# Refining an antibody against a Myroides DUF3887 protein

A tyrosine stands out from a helix of the DUF3887 domain-containing protein of Myroides, offering both an aromatic face to pack against and a hydroxyl for hydrogen bonding. It lay within the site of the antibody Fv that was changed here, step by step. All structures and binding effects described below were calculated, and none was measured.

Target sequence: MRKIFTILLMALAFVACKDTKQSKSLGDQRAGESVIGYYYSFVMSQQFDSIANYVDDDSFTDQQVADLLKVIKERKDSLGTVQSFKMTDWKLTEQNKKEKTKDFYFDYEVTYANKTTKERVFLERDGKELKISKIEFDVQ

Starting antibody: VH: EVQLQQSGPVLVKPGASVKISCKASGYTFTDDEIHWVRQSNGKSLEWIGRIDPEDGYPSYKHNFKDKASLTVDKSSSTAYMELHSLTSEDSAVYYCARKGFKYWGQGTTLTVSS VL: QAVVTQESALTTSPGETVTLTCRSSTGLSEDMQYTNWVQEKPDHLFTGLIAGHKDREPGVPARFSGSLIGDKAALTITGAQTEDEAIYFCALGMGPIPVFGGGTKLTVL

Modelled complex:
Amino acid sequence: MRKIFTILLMALAFVACKDTKQSKSLGDQRAGESVIGYYYSFVMSQQFDSIANYVDDDSFTDQQVADLLKVIKERKDSLGTVQSFKMTDWKLTEQNKKEKTKDFYFDYEVTYANKTTKERVFLERDGKELKISKIEFDVQ
Amino acid sequence: EVQLQQSGPVLVKPGASVKISCKASGYTFTDDEIHWVRQSNGKSLEWIGRIDPEDGYPSYKHNFKDKASLTVDKSSSTAYMELHSLTSEDSAVYYCARKGFKYWGQGTTLTVSS
Amino acid sequence: QAVVTQESALTTSPGETVTLTCRSSTGLSEDMQYTNWVQEKPDHLFTGLIAGHKDREPGVPARFSGSLIGDKAALTITGAQTEDEAIYFCALGMGPIPVFGGGTKLTVL
């Protein structure tokens, strides 16, 4: 009897002390969808100069921003305009409790005029704001 | 009463840098972000950036990230904007404003002329 | 391609009701939730009137009201007065980036 209770208490203590599992939060989902929503909205409206305001300046050099915009324009030329976008999943990929930062990716089903495909949008905290740090196109 | 008092008008040559000040009074300086906005030739307002006076962390609109540098001095309740590599296209009236845009400074006219 | 669109000019008369509008190119409803309305009077006198699309700032006359009408934010002046002749800007909180409209010049004759 007493040995069983001792083992159970130690197992519960270890689980509670080692719980670093990050759970999805509605606040994090809404923050990420907001930033990515502006990204896709400016892609759809072809206001490409506005996209740079939503990209992380530490993750992208000016040339890398220009390269991203070139890819987006080439995709419009080959696949047609973006008709709709829908978040299908998201994940917290890293959390730095010392710097109070979080990194995410969000998966989107993106419907172009000629194709529907998956895109993965990565977000990082740029100071106090989430910004796009990477985009993967045609994700399997 | 809340007031944002800006430094006076500036006339400089192309290539110069200038530093504009915005002294806050009538509230706790570290409670609200300070925004910077410019107005060229009486046209639309352009948001330049903001700074959190609590930790001095700035955020910029992308096209101003290399043009402007925002700082604060908590001890004097003063925000600063330094503008770099000035051209005639930077001639404008520059404003500081509190978060929410209720309270604005009186503006600082910058003229960049050869 | 303006990101935030306002009427360039409107004319009204004292005692009339006038509505100024502000529209985002994104079509996102959240843009409208974070609308600020700002008044510019002569000599670069800027004052905030409305925050959060509907919340009148303290000390602003009750004739100024903010609302949402369809896909637009609206500033309504009920019973316009001659001192309301000014330029009115909206600012939309588009995620981390505030974006100003081109301003509406209101003439009160």

Heavy and light chain residues carry the prefixes H: and L:, target residues have none, and numbering is sequential along each chain. Each step was built on and compared with the parent sequence, the best design up to that point.

At the outset, the light chain covered Tyr38, Phe42, Gln47 and Tyr54. In the heavy chain, H:Arg50 formed a salt bridge with Glu129, while H:Asp52 and H:Asp55 paired with Lys128. The framework residues H:His62 and H:Lys65 reached Asn53, Asp57 and Asp62.

## Step 1: L:L28I

L:Leu28, in CDR-L1, packed against Tyr38 and was exchanged for its isomer isoleucine. The variant was predicted to bind about as strongly, so the parent sequence stayed. L:Ile28 made no lasting contact, and L:Gln33 replaced L:Asp31 as a hydrogen-bond partner of Tyr38. The loop seemed able to trade one contact for another.

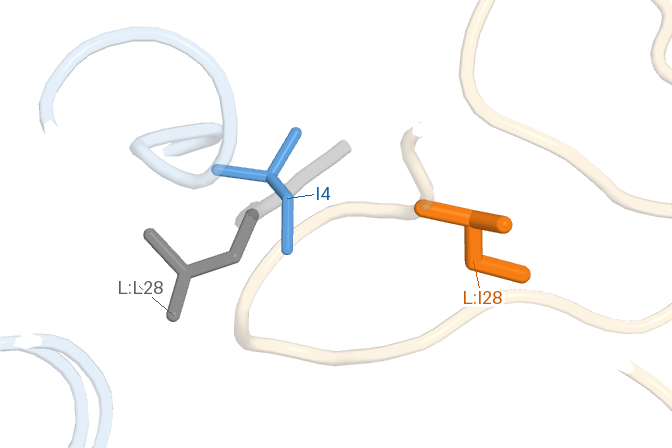
L:L28I near Ile4, with the old binder laid onto the new pose, the old side chain in gray, the new one in orange and target residues in blue. Only one of the repeated predictions is pictured each time, with dashes for its possible hydrogen bonds; only those that persist from model to model count as bonds in the text.

## Step 2: L:I97A

L:Ile97, in CDR-L3, rested on Asn53 and Tyr54 and was trimmed to alanine. The prediction was a regression from the parent sequence, and the change was dropped. Alanine only grazed Asn53 and no longer reached Tyr54, suggesting that this spot needed more nonpolar surface than a methyl group supplies.

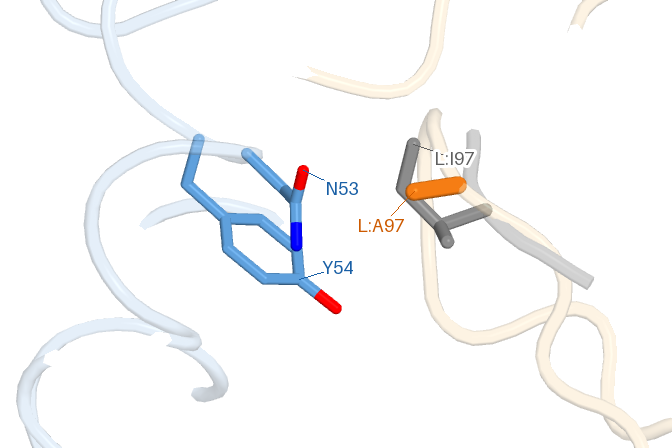
L:I97A with Asn53 and Tyr54.

## Step 3: L:G93V

Valine replaced L:Gly93, a CDR-L3 residue that just brushed Tyr38. This change sharply weakened predicted affinity and was discarded. No reliable pose emerged, leaving no contacts to interpret. A side chain branched so near the backbone may have crowded the loop.

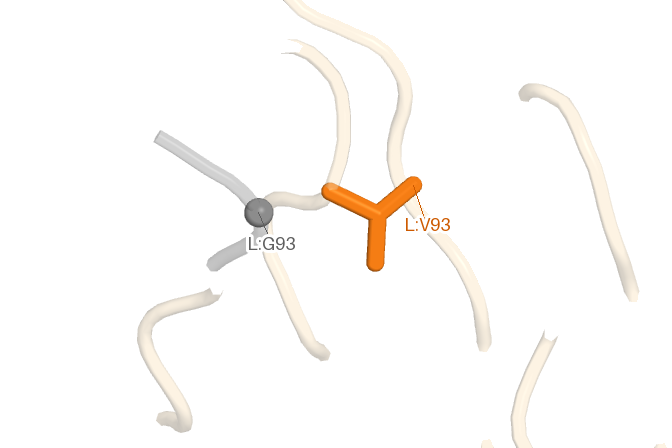
L:G93V, with no target residue near enough to be drawn.

## Step 4: L:T26I

L:Thr26, in CDR-L1, lay against Tyr38, Ser41 and Phe42 and became isoleucine. The variant was expected to bind more strongly and became the parent sequence.

L:Ile26 touched the same residues, presenting hydrocarbon where threonine had a hydroxyl, which probably suited the aromatic rings better. Nearby, L:Met32 gained a backbone hydrogen bond to Tyr38, while L:Leu28 lost its packing and L:Asp31 its hydrogen bond there.

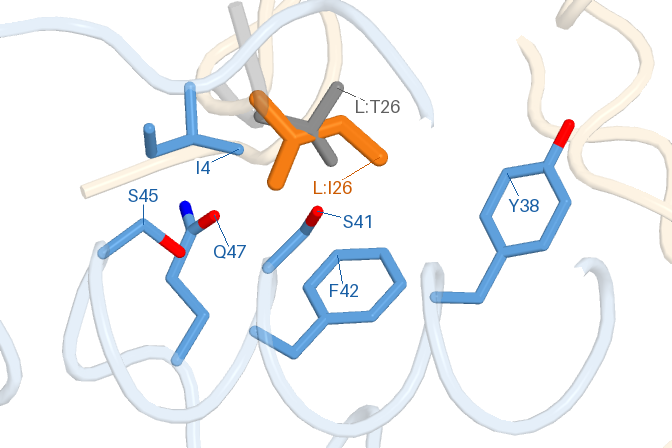
L:T26I with Tyr38, Ser41, Phe42 and their neighbors, the old binder laid onto the new pose.

## Step 5: L:M32L

L:Met32, the CDR-L1 residue now bonded to Tyr38 through its backbone, was changed to leucine. Against the parent sequence the model showed essentially no difference, and methionine stayed. Leucine kept the bond, as might be expected of a contact that does not use the side chain.

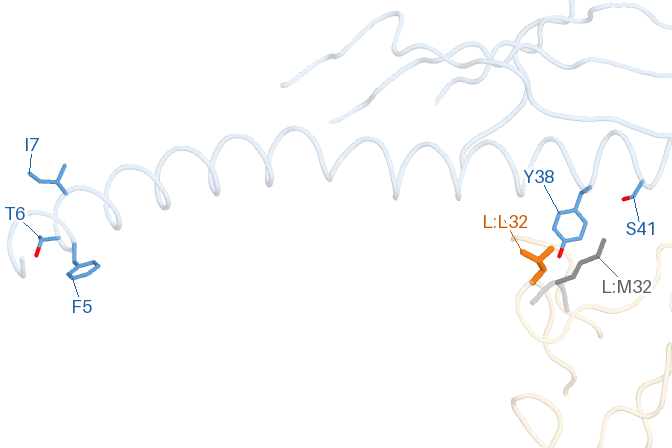
L:M32L with Tyr38, Ser41 and Phe5 to Ile7.

## Step 6: L:M32L + L:P96N

The same leucine was paired with asparagine in place of L:Pro96, which by now only skimmed Tyr54 and Glu129 from CDR-L3. The pair left predicted affinity about where it was and was not kept. The backbone bond to Tyr38 survived, and L:Asn96 made only a faint contact with Glu129. Proline's ring was apparently dispensable here.

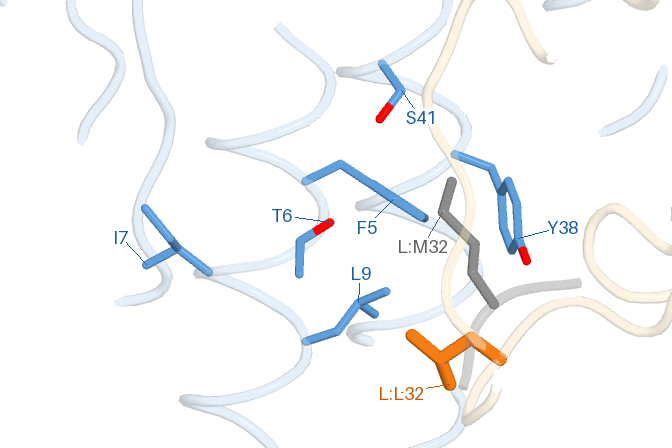
L:M32L from this pair, with Tyr38, Ser41 and nearby residues including Phe5 and Leu9.

## Step 7: L:G95K

L:Gly95, in CDR-L3, made a backbone hydrogen bond to Tyr38 and was replaced with lysine. The variant was predicted to bind far less strongly and was set aside. It gave no trustworthy pose. Glycine allows backbone angles that other residues resist, so the loop, as it then stood, may have been unable to accommodate lysine.

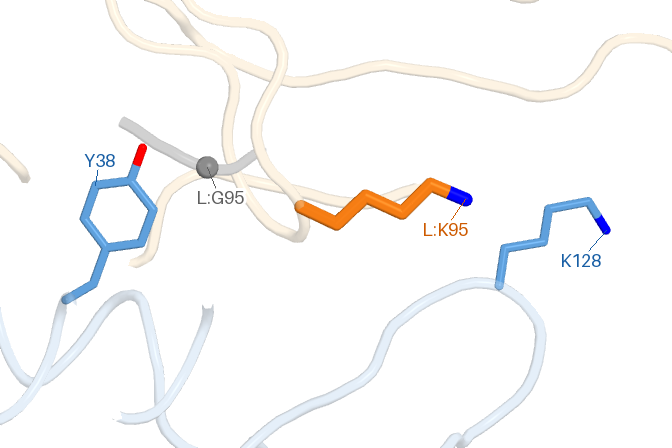
L:G95K with Tyr38 and Lys128.

## Step 8: L:I26Y

Tyrosine took the place of L:Ile26 on the patch formed by Tyr38, Ser41 and Phe42. The computed result was a regression, so isoleucine remained.

L:Tyr26 packed on Phe42, Ser45 and Gln47 and formed hydrogen bonds with Ser41 and Gln47, but it left Tyr38. The pose shifted, and H:Tyr57 lost its hold on Asp126 and Lys128. The ring was probably too large to fit without displacing the antibody.

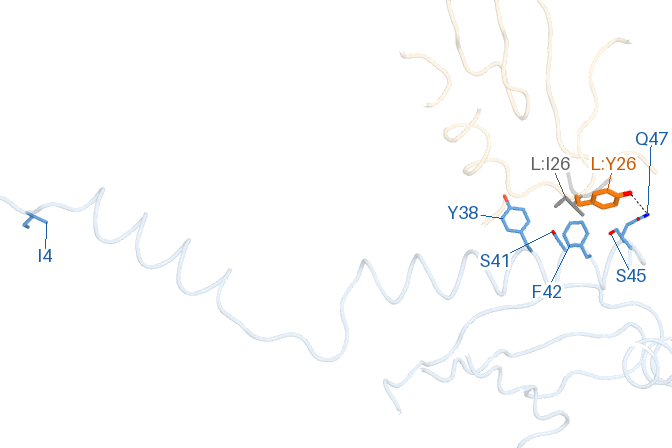
L:I26Y with Tyr38, Ser41, Phe42, Ser45 and Gln47.

## Step 9: H:Y57W + L:D55Y + L:G95K

H:Tyr57, in CDR-H2, packed on Lys128 and hydrogen-bonded to the backbone of Asp126, and it became tryptophan. L:Asp55, a CDR-L2 residue with no regular target contact, became tyrosine, and lysine again replaced L:Gly95 beside Tyr38. Together these greatly weakened predicted affinity, and none was retained. The complex could not be modelled with confidence. Since L:G95K alone had done the same, the result said little about the other changes.

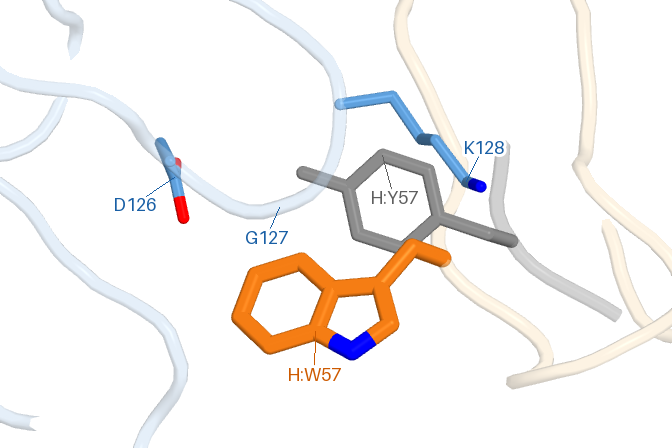
H:Y57W with Asp126, Gly127 and Lys128.

## Step 10: L:G27N + L:L28D

L:Gly27 and L:Leu28, neither in sustained contact with the target, became asparagine and aspartate in CDR-L1. The variant was expected to bind less strongly and was dropped.

Neither new residue engaged the target. L:Asp31 regained its hydrogen bond to Tyr38, but L:Gln1 and L:Ala2 lost their backbone bonds to Gln47, and H:Tyr57 came off Lys128. The cost was probably indirect, perhaps through a reshaped loop.

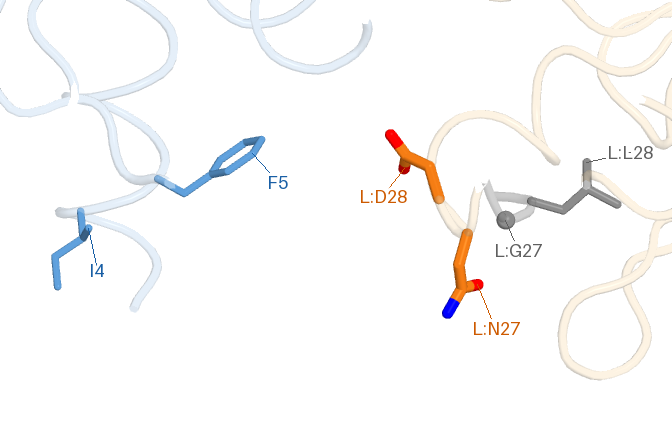
L:G27N + L:L28D with Ile4 and Phe5.

## Step 11: L:G95K + L:P98I

Lysine once more replaced L:Gly95, whose backbone bonded to Tyr38, now alongside isoleucine at L:Pro98, a CDR-L3 residue off the interface. The prediction was an improvement on the parent sequence, and both changes were carried forward.

L:Lys95 only brushed Tyr38 and Tyr54, and L:Ile98 made no firm contact. Elsewhere, H:Tyr57 and H:His62 gained hydrogen bonds to the backbones of Gly127 and Ala52, while L:Met32 lost its bond to Tyr38. Removing the rigid proline may have freed the loop to accept lysine. L:P98I was never tried alone, so the gain could be assigned only to the pair.

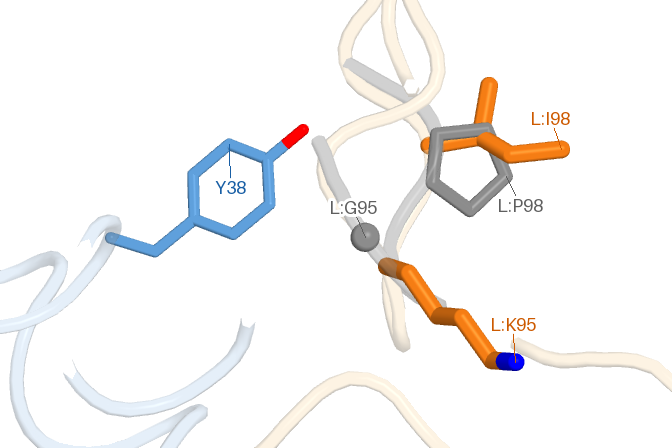
L:G95K + L:P98I with Tyr38.

## Step 12: H:Y57W + L:P96N + L:I97W

H:Tyr57, which lay along Asp126, Gly127 and Lys128, became tryptophan. L:Pro96, packed on Tyr54 and Glu129, became asparagine, and L:Ile97, resting on Asn53, became tryptophan. These changes improved predicted affinity and all entered the parent sequence.

L:Trp97 spread across Phe42, Ser50, Asn53 and Tyr54 and hydrogen-bonded to Tyr54. L:Asn96 kept the packing on Tyr54 and bonded to the backbone of Leu130, while L:Lys95 settled onto Val35 and Tyr38. H:Trp57 scarcely reached Asp126. Filling the space at L:97 was a plausible source of the gain, consistent with the loss for alanine, but no variant isolated it.

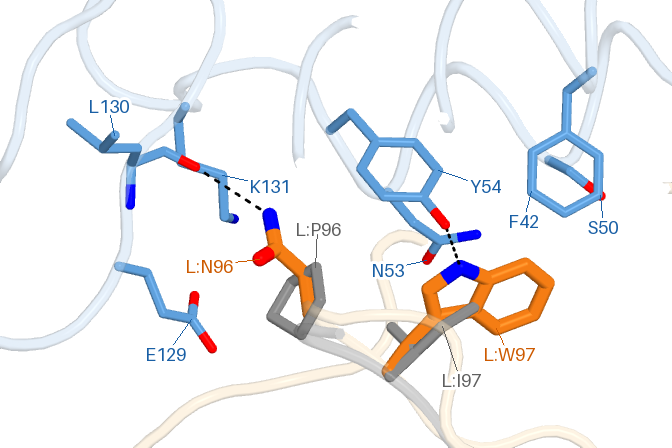
L:P96N + L:I97W with Phe42, Ser50, Asn53, Tyr54 and Glu129 to Lys131.

## Step 13: L:G93A

L:Gly93, at the edge of Tyr38, was changed to alanine. The variant was predicted to bind about as strongly, and glycine stayed. Alanine made the same marginal contact. A methyl group seemed to fit where valine had not, although the loop had also changed since that step.

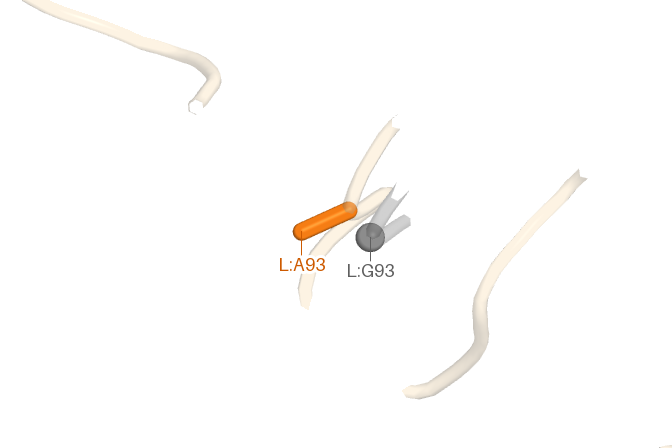
L:G93A, with no target residue within drawing range.

## Step 14: L:M32T + L:G93S

L:Met32, now packed on Tyr38 and again bonded to it through the backbone, became threonine, while L:Gly93, skirting the same ring, became serine. The model showed no real change from the parent sequence, which was retained. L:Thr32 kept the bond without the packing, and L:Ser93 hardly met Tyr38. L:Asn96 switched its hydrogen bond from Leu130 to the backbone of Asn53. Neither replaced residue appeared essential.

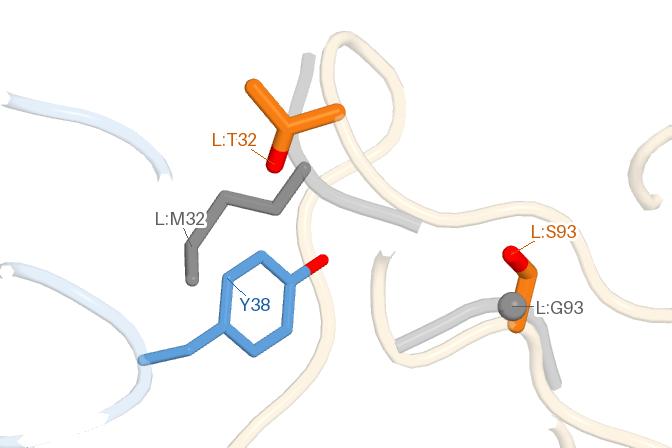
L:M32T + L:G93S with Tyr38.

## Step 15: H:P58T

Threonine replaced H:Pro58, a CDR-H2 residue with no persistent target contact. The change improved predicted affinity and joined the parent sequence.

H:Thr58 also stayed off the target, but its neighbor H:Trp57 now packed on Lys128 and Glu129. H:Asp52 lost its packing on Lys128 while keeping the salt bridge. Releasing the proline's backbone constraint probably let the indole lie against those long side chains.

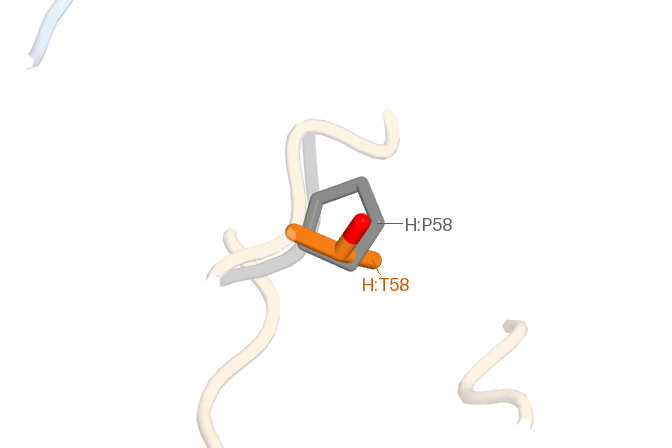
H:P58T, with no target residue close enough to appear.

## Step 16: H:S59H + L:G93N

H:Ser59, which hydrogen-bonded to Glu129 from CDR-H2, became histidine, and L:Gly93, on the fringe of Tyr38, became asparagine. The variant was expected to bind less strongly and was not adopted.

H:His59 packed on Glu129 and bonded to Lys131 instead, while L:Asn93 still only grazed Tyr38. L:Met94 lost its packing on Phe42, and L:Asn96 came off Glu129. The lost serine bond or crowding in CDR-L3 could have been responsible, and the pair could not be separated.

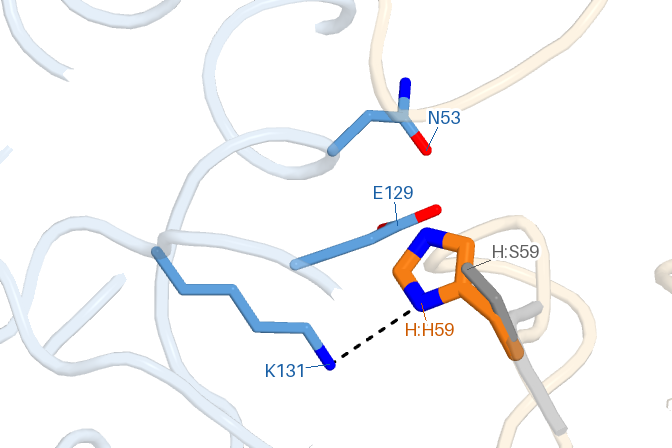
H:S59H with Asn53, Glu129 and Lys131.

## The resulting antibody

The best design came from step 15 and carried H:Y57W + H:P58T + L:T26I + L:G95K + L:P96N + L:I97W + L:P98I. It was predicted to bind far more strongly than the starting antibody, with a confidently modelled interface.

Final antibody: VH: EVQLQQSGPVLVKPGASVKISCKASGYTFTDDEIHWVRQSNGKSLEWIGRIDPEDGWTSYKHNFKDKASLTVDKSSSTAYMELHSLTSEDSAVYYCARKGFKYWGQGTTLTVSS VL: QAVVTQESALTTSPGETVTLTCRSSIGLSEDMQYTNWVQEKPDHLFTGLIAGHKDREPGVPARFSGSLIGDKAALTITGAQTEDEAIYFCALGMKNWIVFGGGTKLTVL

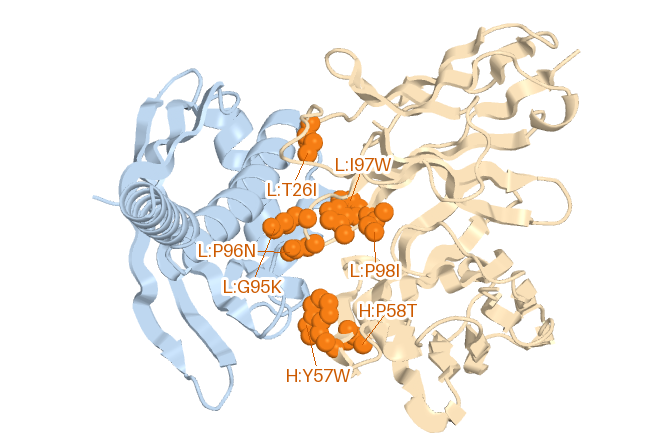
The whole final complex, with the target in pale blue, the binder in pale orange and the side chains that differ from the start as orange spheres.

## What this target wants from a binder

The predictions favored nonpolar cover for Tyr38, Phe42 and Tyr54. That meant a medium-sized aliphatic side chain at L:26 and a large one at L:97, where tryptophan also offered a hydrogen bond. Between these, L:Met94 and L:Lys95 lay on Tyr38 and L:Asn96 on Tyr54. L:32 supplied a backbone bond and tolerated different side chains.

At Lys128 and Glu129, the favored design kept complementary charges from H:Asp52, H:Asp55 and H:Arg50, a small hydrogen-bond donor at H:59 and an aromatic ring at H:57. H:His62, H:Lys65 and the start of the light chain held the margins. These margin contacts and the salt bridges were never tested directly.

The predictions argued against tyrosine at L:26, alanine at L:97, anything larger than alanine or serine at L:93, and the asparagine and aspartate pair at L:27 and L:28. They also favored judging a side chain together with its loop: lysine at L:95 helped only once L:Pro98 was replaced, and tryptophan at H:57 packed well only after H:Pro58 was gone.